Side-chain changes in a minibinder against an integrase domain protein

The surface covered by this binder consisted mainly of a helix and the loop before it, where aromatic side chains and small alanines lay among charged residues. It belonged to an integrase catalytic domain-containing protein from Gammaproteobacteria, and the 92-residue minibinder faced it with its first two helices.

Target sequence: MPSKPDSQWAGDVTYLKINGQWQYLAVIIDLYSRKVLGWELSDTRTVELTLSALNKAVRRRNIESDLIFHSDRGSEYGAYAYQNRLKELGIEPSMNRPGFMNDNVYVESFFQTLKTESFKGFNFESVEELRANLAWYLDRYYNFKRRHGSLGFKSPDEYERMAA

Starting binder sequence: NEELDEKNDKFVATAQDVIKTTRGVKMSKKDEKEKIKLRKQQAALIEEFFEDGLTEKELERIRKKNISITARMKKFIKKIKPLREKQELENN

Backbone model:
Amino acid sequence: MPSKPDSQWAGDVTYLKINGQWQYLAVIIDLYSRKVLGWELSDTRTVELTLSALNKAVRRRNIESDLIFHSDRGSEYGAYAYQNRLKELGIEPSMNRPGFMNDNVYVESFFQTLKTESFKGFNFESVEELRANLAWYLDRYYNFKRRHGSLGFKSPDEYERMAA
Amino acid sequence: NEELDEKNDKFVATAQDVIKTTRGVKMSKKDEKEKIKLRKQQAALIEEFFEDGLTEKELERIRKKNISITARMKKFIKKIKPLREKQELENN
Repeated sequence: MPSKPDSQWAGDVTYLKINGQWQYLAVIIDLYSRKVLGWELSDTRTVELTLSALNKAVRRRNIESDLIFHSDRGSEYGAYAYQNRLKELGIEPSMNRPGFMNDNVYVESFFQTLKTESFKGFNFESVEELRANLAWYLDRYYNFKRRHGSLGFKSPDEYERMAA
Repeated sequence: NEELDEKNDKFVATAQDVIKTTRGVKMSKKDEKEKIKLRKQQAALIEEFFEDGLTEKELERIRKKNISITARMKKFIKKIKPLREKQELENN
């Protein structure tokens, strides 16, 4: 679909249970390379969670004026603060309708992979422990080492470097 | 640094092994305290791998912590692994 990195991003939130308590993980991925660009973990599902992930992605990338950000219509993305931040950054929002998930299939696939490989089978006993494992899985393993058949058996980072 | 990244990757693999080996295992109060202390220390060091702007002195400190904590993780795994296996047999 996209022909280059930083043309279309997708963001979504999933939940993870630690000692009977919910934690919320916001992730932003590049739809060209599937690279994780930013993420944040919080015990509340609010706009602060999604803003933190967005600001981290923005800090890591050189954004041009033609970037589209895909999300669902969840309150954490529809909030004025989030939409205003996209406007400030020159990023065009694209929000799908609830229950129509075609634009978000990559993020759903990503969350299934993350949960299967880095969460299921562990018994994290603290948020600090979960955060440490997410940092390694997302920022090191997934982006730089995990090979994807859809990317010609390249990692997301390798796929982006080949396009340069 | 590719060599440093691979050493950190091995640390994370061992840390994950501590978590998986201790999952659902009933152990003494003393061993539970050691598990908690060790898991806090390994998580803190993993976070340090991803800090920006580390000096050579800070990298050497991280390298020394890697060695020390790895030794403790392996010792703990060796202690708990037989107990896990026994409890798994009792559940089958």

All structures were predicted, and every effect came from comparing modelled interfaces, with nothing measured. Each step mutated the parent sequence, meaning the best design up to that point.

At the outset, the binder's first helix ran past target Arg140, Trp136, Phe122 and Phe124. Its second helix reached from target Glu125 and Glu129, across Ala132, to Asp139.

The first step placed Asp5Ile, Asp9Ala and Glu47Pro on the binder, and predicted binding fell far below that of the parent sequence. Both aspartates had formed salt bridges with target Arg140, and binder Asp9 had also bonded to target Trp136 and Lys145. The variant could not be placed reliably. Lost charge pairs or a proline distorting the second helix could each have been responsible.

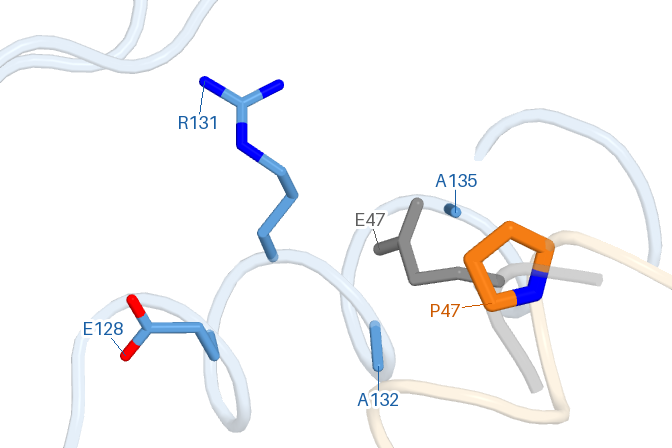
Glu47Pro is overlaid on the earlier pose, with the old side chain gray, the new one orange, and target Glu128, Arg131, Ala132 and Ala135 blue. These views use one predicted model apiece and draw its polar contacts as dashes; only those that persist from model to model count as bonds in the text.

The binder with Glu47Trp was a much weaker predicted hit than the parent sequence. Binder Glu47 had rested against target Arg131 and Ala132, hydrogen bonding to the alanine's backbone. No dependable complex emerged with tryptophan, whose double ring may have been too bulky so near the target helix.

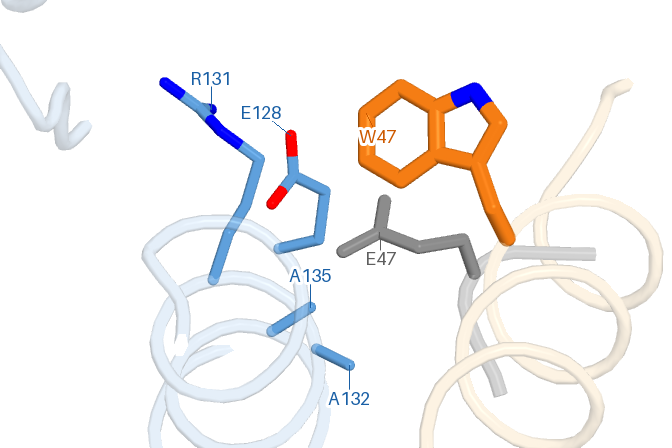
Glu47Trp is overlaid on the earlier pose beside target Arg131 and Ala132.

Together, Asp5Glu, Arg39Gly and Glu47Tyr were expected to lower affinity sharply. Arg39, on the binder's second helix, had paired with target Glu125 and Glu129 and hydrogen bonded to the backbone of target Asn123. Glycine could supply none of this, although with three mutations and an uncertain pose, the loss could not be assigned to it alone.

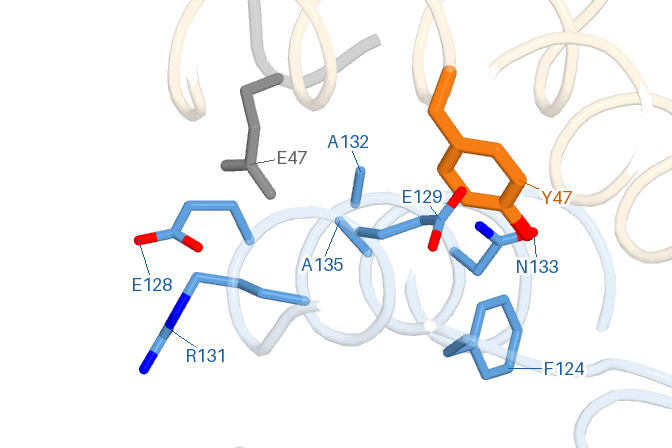
Glu47Tyr is overlaid on the earlier pose near target Glu128, Arg131 and Ala132.

Carrying Arg23Tyr, Arg39Met and Ala43Glu, the binder greatly underperformed the parent sequence in modelled binding. In the binder's loop, Tyr23 touched target Asn123 and Glu125 but lacked the arginine's hydrogen bond to the target Gly121 backbone. Binder Met39 lay against target Glu129 and Ala132 without salt bridges, while binder Glu43 paired with target Arg131. The whole binder shifted, and its Asp9 lost the hydrogen bond to target Trp136. The new contacts apparently did not repay these losses.

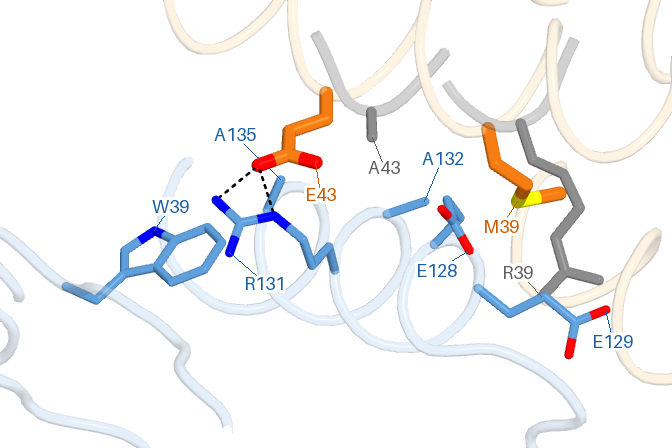
Arg39Met and Ala43Glu appear near target Glu129, Arg131 and Ala132, with the old binder laid onto the new pose.

For Ala43Leu, the affinity prediction was a steep decline from the parent sequence. Ala43, on the binder's second helix, had only grazed target Glu128, Glu129 and Ala132. Leucine left the docking uncertain, suggesting that those light contacts marked a tight space with little room to fill.

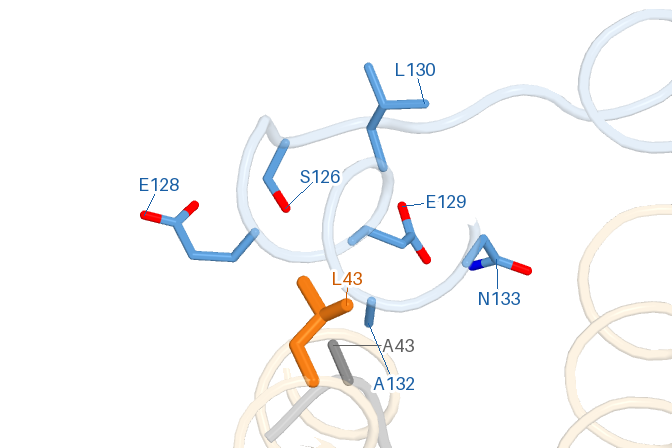
Ala43Leu is overlaid on the earlier pose among target Glu128, Glu129 and Ala132.

With Asp5Tyr on the binder, computed binding was far down against the parent sequence. Near the start of the first helix, binder Asp5 had leaned on target Arg140 and formed a salt bridge with it. Neutral tyrosine could not keep that pairing, which may have mattered in this sequence, but there was no trustworthy pose to confirm it.

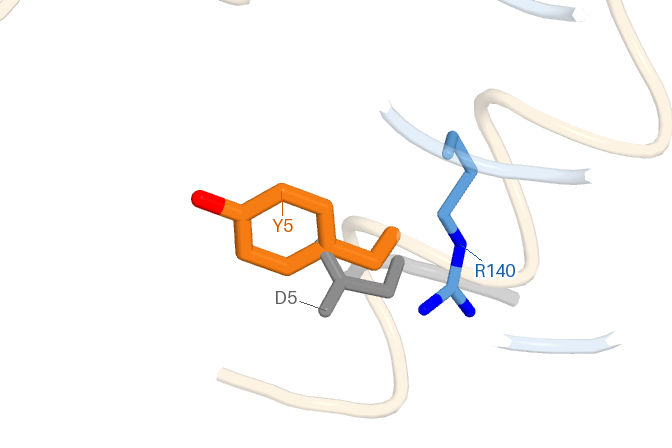
Asp5Tyr is overlaid on the earlier pose beside target Arg140.

The Ile46Arg binder was predicted to be a far weaker hit than the parent sequence. Ile46, on the binder's second helix, had covered target Ala132. An alanine methyl group offers nothing to offset a buried charge, which may explain why the arginine variant found no settled position.

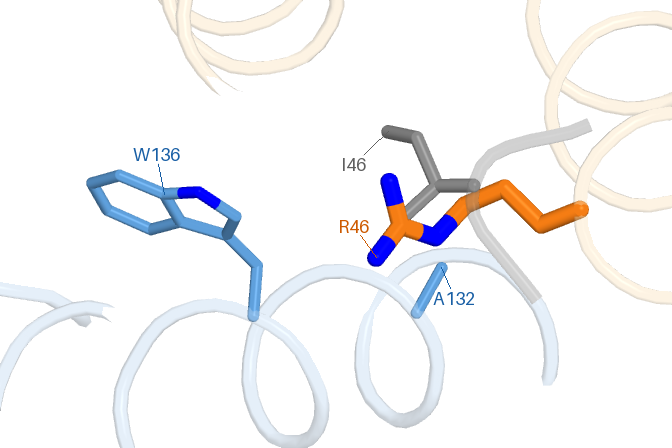
Ile46Arg is overlaid on the earlier pose near target Ala132 and Trp136.

Asp5Ser, Gln16Asp and Phe50Ile were jointly expected to reduce affinity greatly. Binder Phe50 had spread across target Ala135, Trp136, Asp139 and Arg140, while binder Gln16 had touched target Phe122. The new arrangement was unresolved. Smaller side chains plausibly covered less of this surface, and serine also removed a charge facing target Arg140.

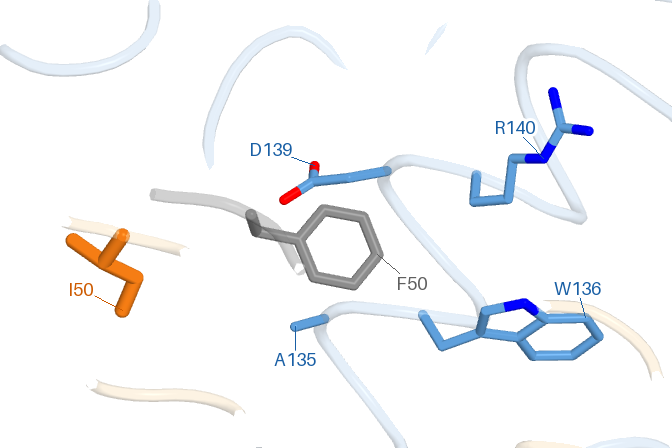
Phe50Ile is overlaid on the earlier pose against target Ala135, Trp136, Asp139 and Arg140.

The binder carrying Val12Arg fell far short of the parent sequence in predicted binding. Val12, on its first helix, had made a nonpolar contact with target Trp136. Arginine can stack on tryptophan, but no reliable pose supported that here, and its length or charge probably suited the site poorly.

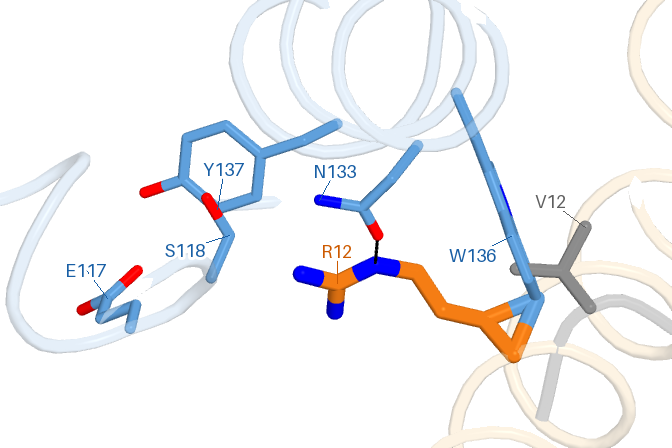
Val12Arg is shown with target Asn133, Trp136 and Tyr137.

Arg39His on the binder sent modelled binding far below that of the parent sequence. Histidine is shorter than arginine and mostly neutral, so it was unlikely to span target Glu125, Glu129 and the Asn123 backbone. Its actual contacts could not be established.

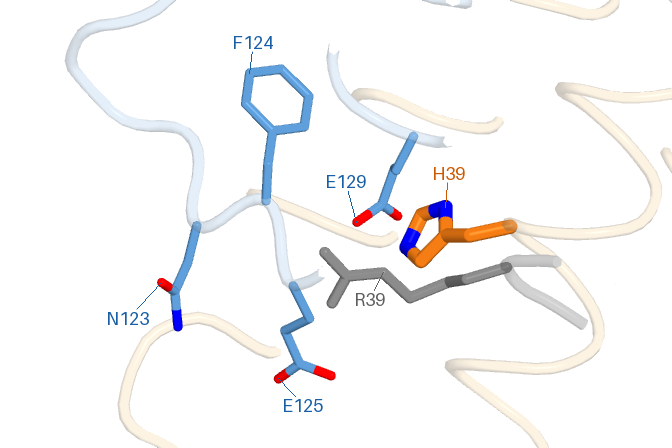
Arg39His is overlaid on the earlier pose near target Asn123, Glu125 and Glu129.

With Val12Phe, the binder was a much weaker computed hit than the parent sequence. The side chain facing target Trp136 stayed nonpolar, yet the complex became uncertain. Taken with the arginine result, this suggested that size limited binder position 12.

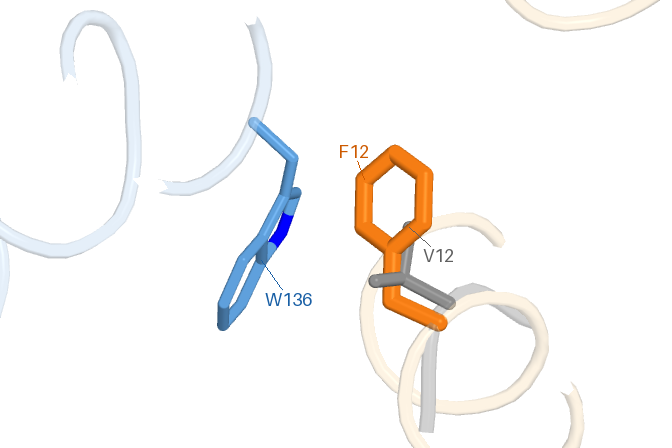
Val12Phe is overlaid on the earlier pose beside target Trp136.

Arg39Lys was expected to cut affinity severely. Lysine kept a positive charge for target Glu125 and Glu129, but gave no convincing placement. Charge alone therefore seemed insufficient, perhaps because arginine's broad, flat guanidinium group could bond to the target Asn123 backbone while engaging the glutamates.

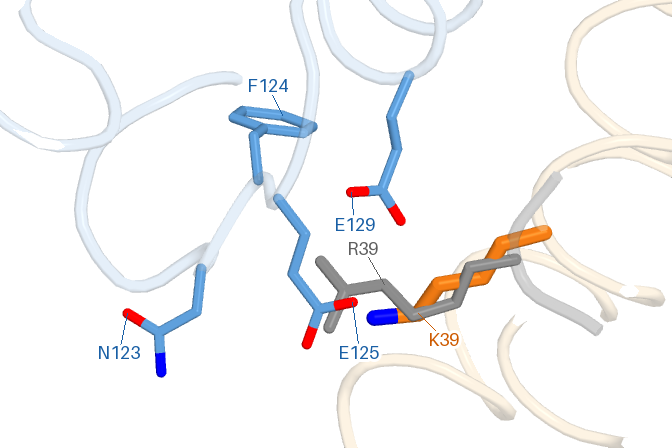
Arg39Lys is shown with target Asn123, Phe124, Glu125 and Glu129.

Carrying Ile36Leu, Glu47Ile and Ile69Leu, the binder far outperformed the parent sequence in predicted binding. Binder Ile47 still sat against target Arg131 and Ala132, though without the glutamate's hydrogen bond. Binder Leu36 brushed target Glu125, where isoleucine had made no lasting contact, and position 69, on the third helix, stayed off the interface. A compact nonpolar group at 47 may have suited the target's alanine and the hydrocarbon stem of its arginine, but no variant isolated that mutation. All three were carried forward into the new parent sequence.

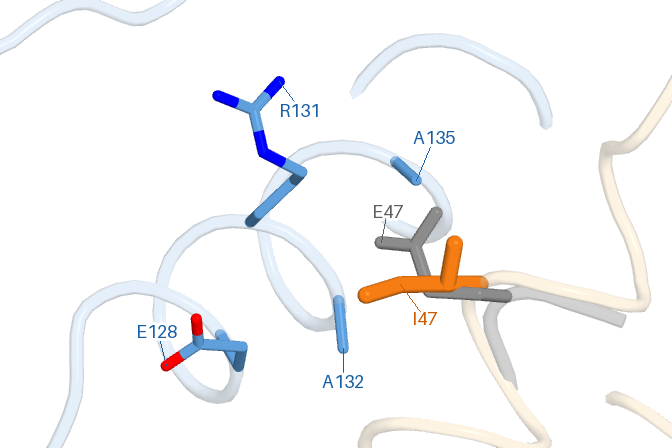
Glu47Ile is shown with target Glu128, Arg131, Ala132 and Ala135.

For Ile47Phe, computed affinity showed a large decline from the new parent sequence. The ring kept contact with target Arg131 but lost Ala132, and binder Phe50 parted from target Asp139. As with tryptophan earlier, an aromatic group seemed too large for the helices to fit closely.

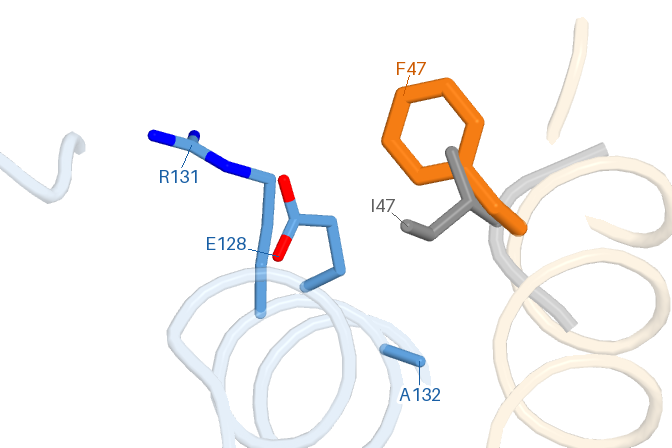
Ile47Phe is shown with target Glu128, Arg131 and Ala132.

With Gln16Ser, Lys35Met and Arg39Val on the binder, predicted binding dropped steeply. In the parent sequence, binder Gln16 had touched target Phe122 and hydrogen bonded to Asn133, while binder Lys35 and Arg39 had both paired with target Glu125. Removing both positive charges from this acidic patch was a likely cost, although the variant's pose was too uncertain to interpret.

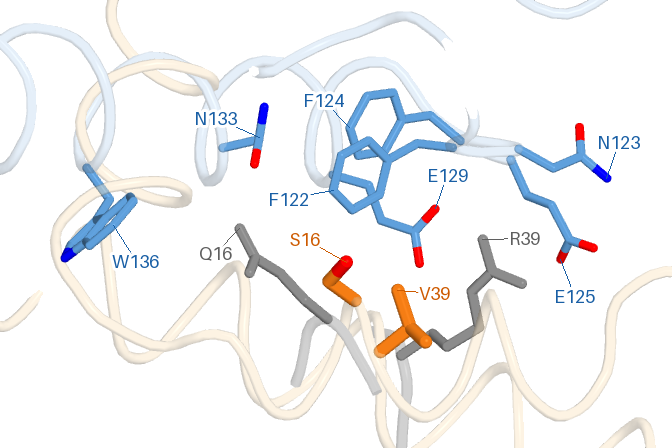
Arg39Val and Gln16Ser are overlaid on the earlier pose near target Phe122, Glu125, Glu129 and Asn133.

The binder with Glu6Leu, Ile19Leu and Phe50Arg was modelled as a far weaker hit than the parent sequence. Binder Glu6 had only skimmed target Arg140, whereas binder Ile19 had nestled against target Phe122 and Phe124. No clear docking remained. Replacing the ring at 50 with a positive charge near target Arg140 may have hurt, as may the altered branching at 19.

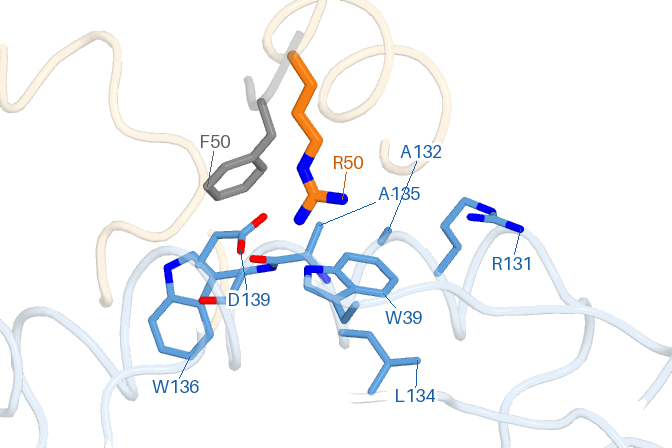
Phe50Arg is overlaid on the earlier pose near target Ala135, Trp136 and Asp139.

Asp5Tyr, made this time in the current parent sequence, was expected to raise affinity. The tyrosine lay against target Arg140 without the salt bridge, and binder Asp9 lost its pairing with target Lys145. Elsewhere, binder Ala43 and Ile47 gained contact with target Glu128, and binder Asp52 paired with target Arg60. The mutation was kept. It had fared far worse in the starting sequence, and the contacts did not fully explain the reversal. Possibly a better-seated binder could afford to trade a charge pair for aromatic packing.

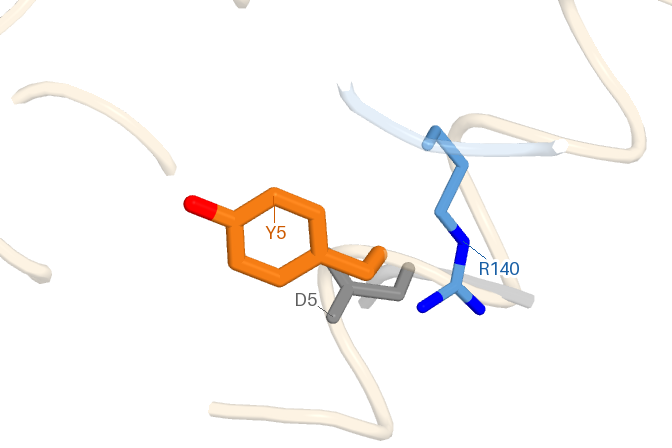
Asp5Tyr is shown beside target Arg140.

Carrying Arg23Gly, Ile46Lys and Phe50Met, the binder greatly underperformed this updated parent sequence in computed binding. Glycine removed the side chain that had bonded to the target Gly121 backbone, lysine brought charge to the position over target Ala132, and methionine replaced the ring against target Trp136. Any of these could have contributed, and no secure pose distinguished them.

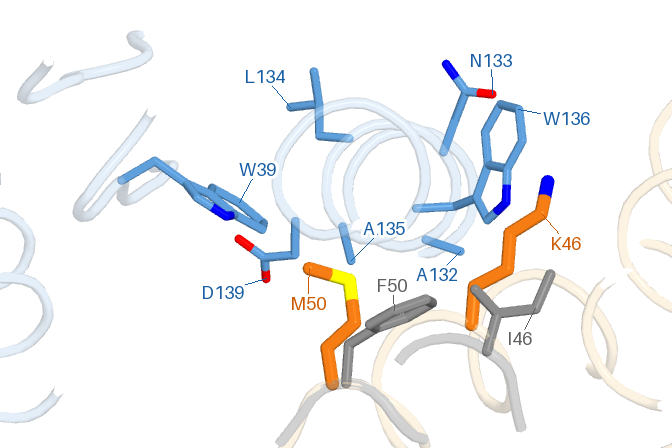
Phe50Met and Ile46Lys are overlaid on the earlier pose near target Ala132, Ala135 and Trp136.

The best design overall carried Asp5Tyr, Ile36Leu, Glu47Ile and Ile69Leu. Its predicted binding ranked far above that of the start, and its interface was modelled with confidence.

Final binder sequence: NEELYEKNDKFVATAQDVIKTTRGVKMSKKDEKEKLKLRKQQAALIIEFFEDGLTEKELERIRKKNISLTARMKKFIKKIKPLREKQELENN

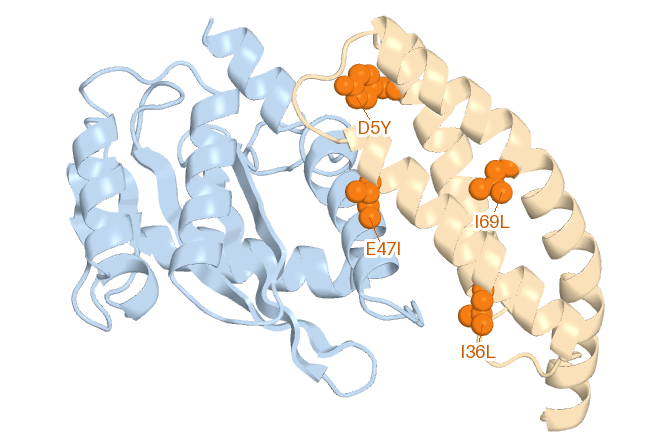
The whole final complex is shown with the target pale blue, the binder pale orange and the side chains that differ from the start as orange spheres.

On the binder's second helix, the predictions favored arginine at 39 for target Glu125, Glu129 and the Asn123 backbone, a small alanine at 43, and isoleucines at 46 and 47 over target Ala132. On the first helix, they favored a compact valine at 12 against target Trp136. Tyrosine at 5 was preferred against target Arg140 only once the mutations at 36, 47 and 69 were present.

The favored interface also retained binder Asp9 and Phe50 at target Trp136 and Arg140, binder Gln16 and Ile19 at the target's loop phenylalanines, binder Arg23 at the target Gly121 backbone, and binder Lys35 at target Glu125. These were changed only in combinations, so their separate importance remained uncertain. The predictions argued against larger side chains at binder positions 12 and 43, positive charge at 46, aromatic rings at 47, and every tested replacement for Arg39, even lysine.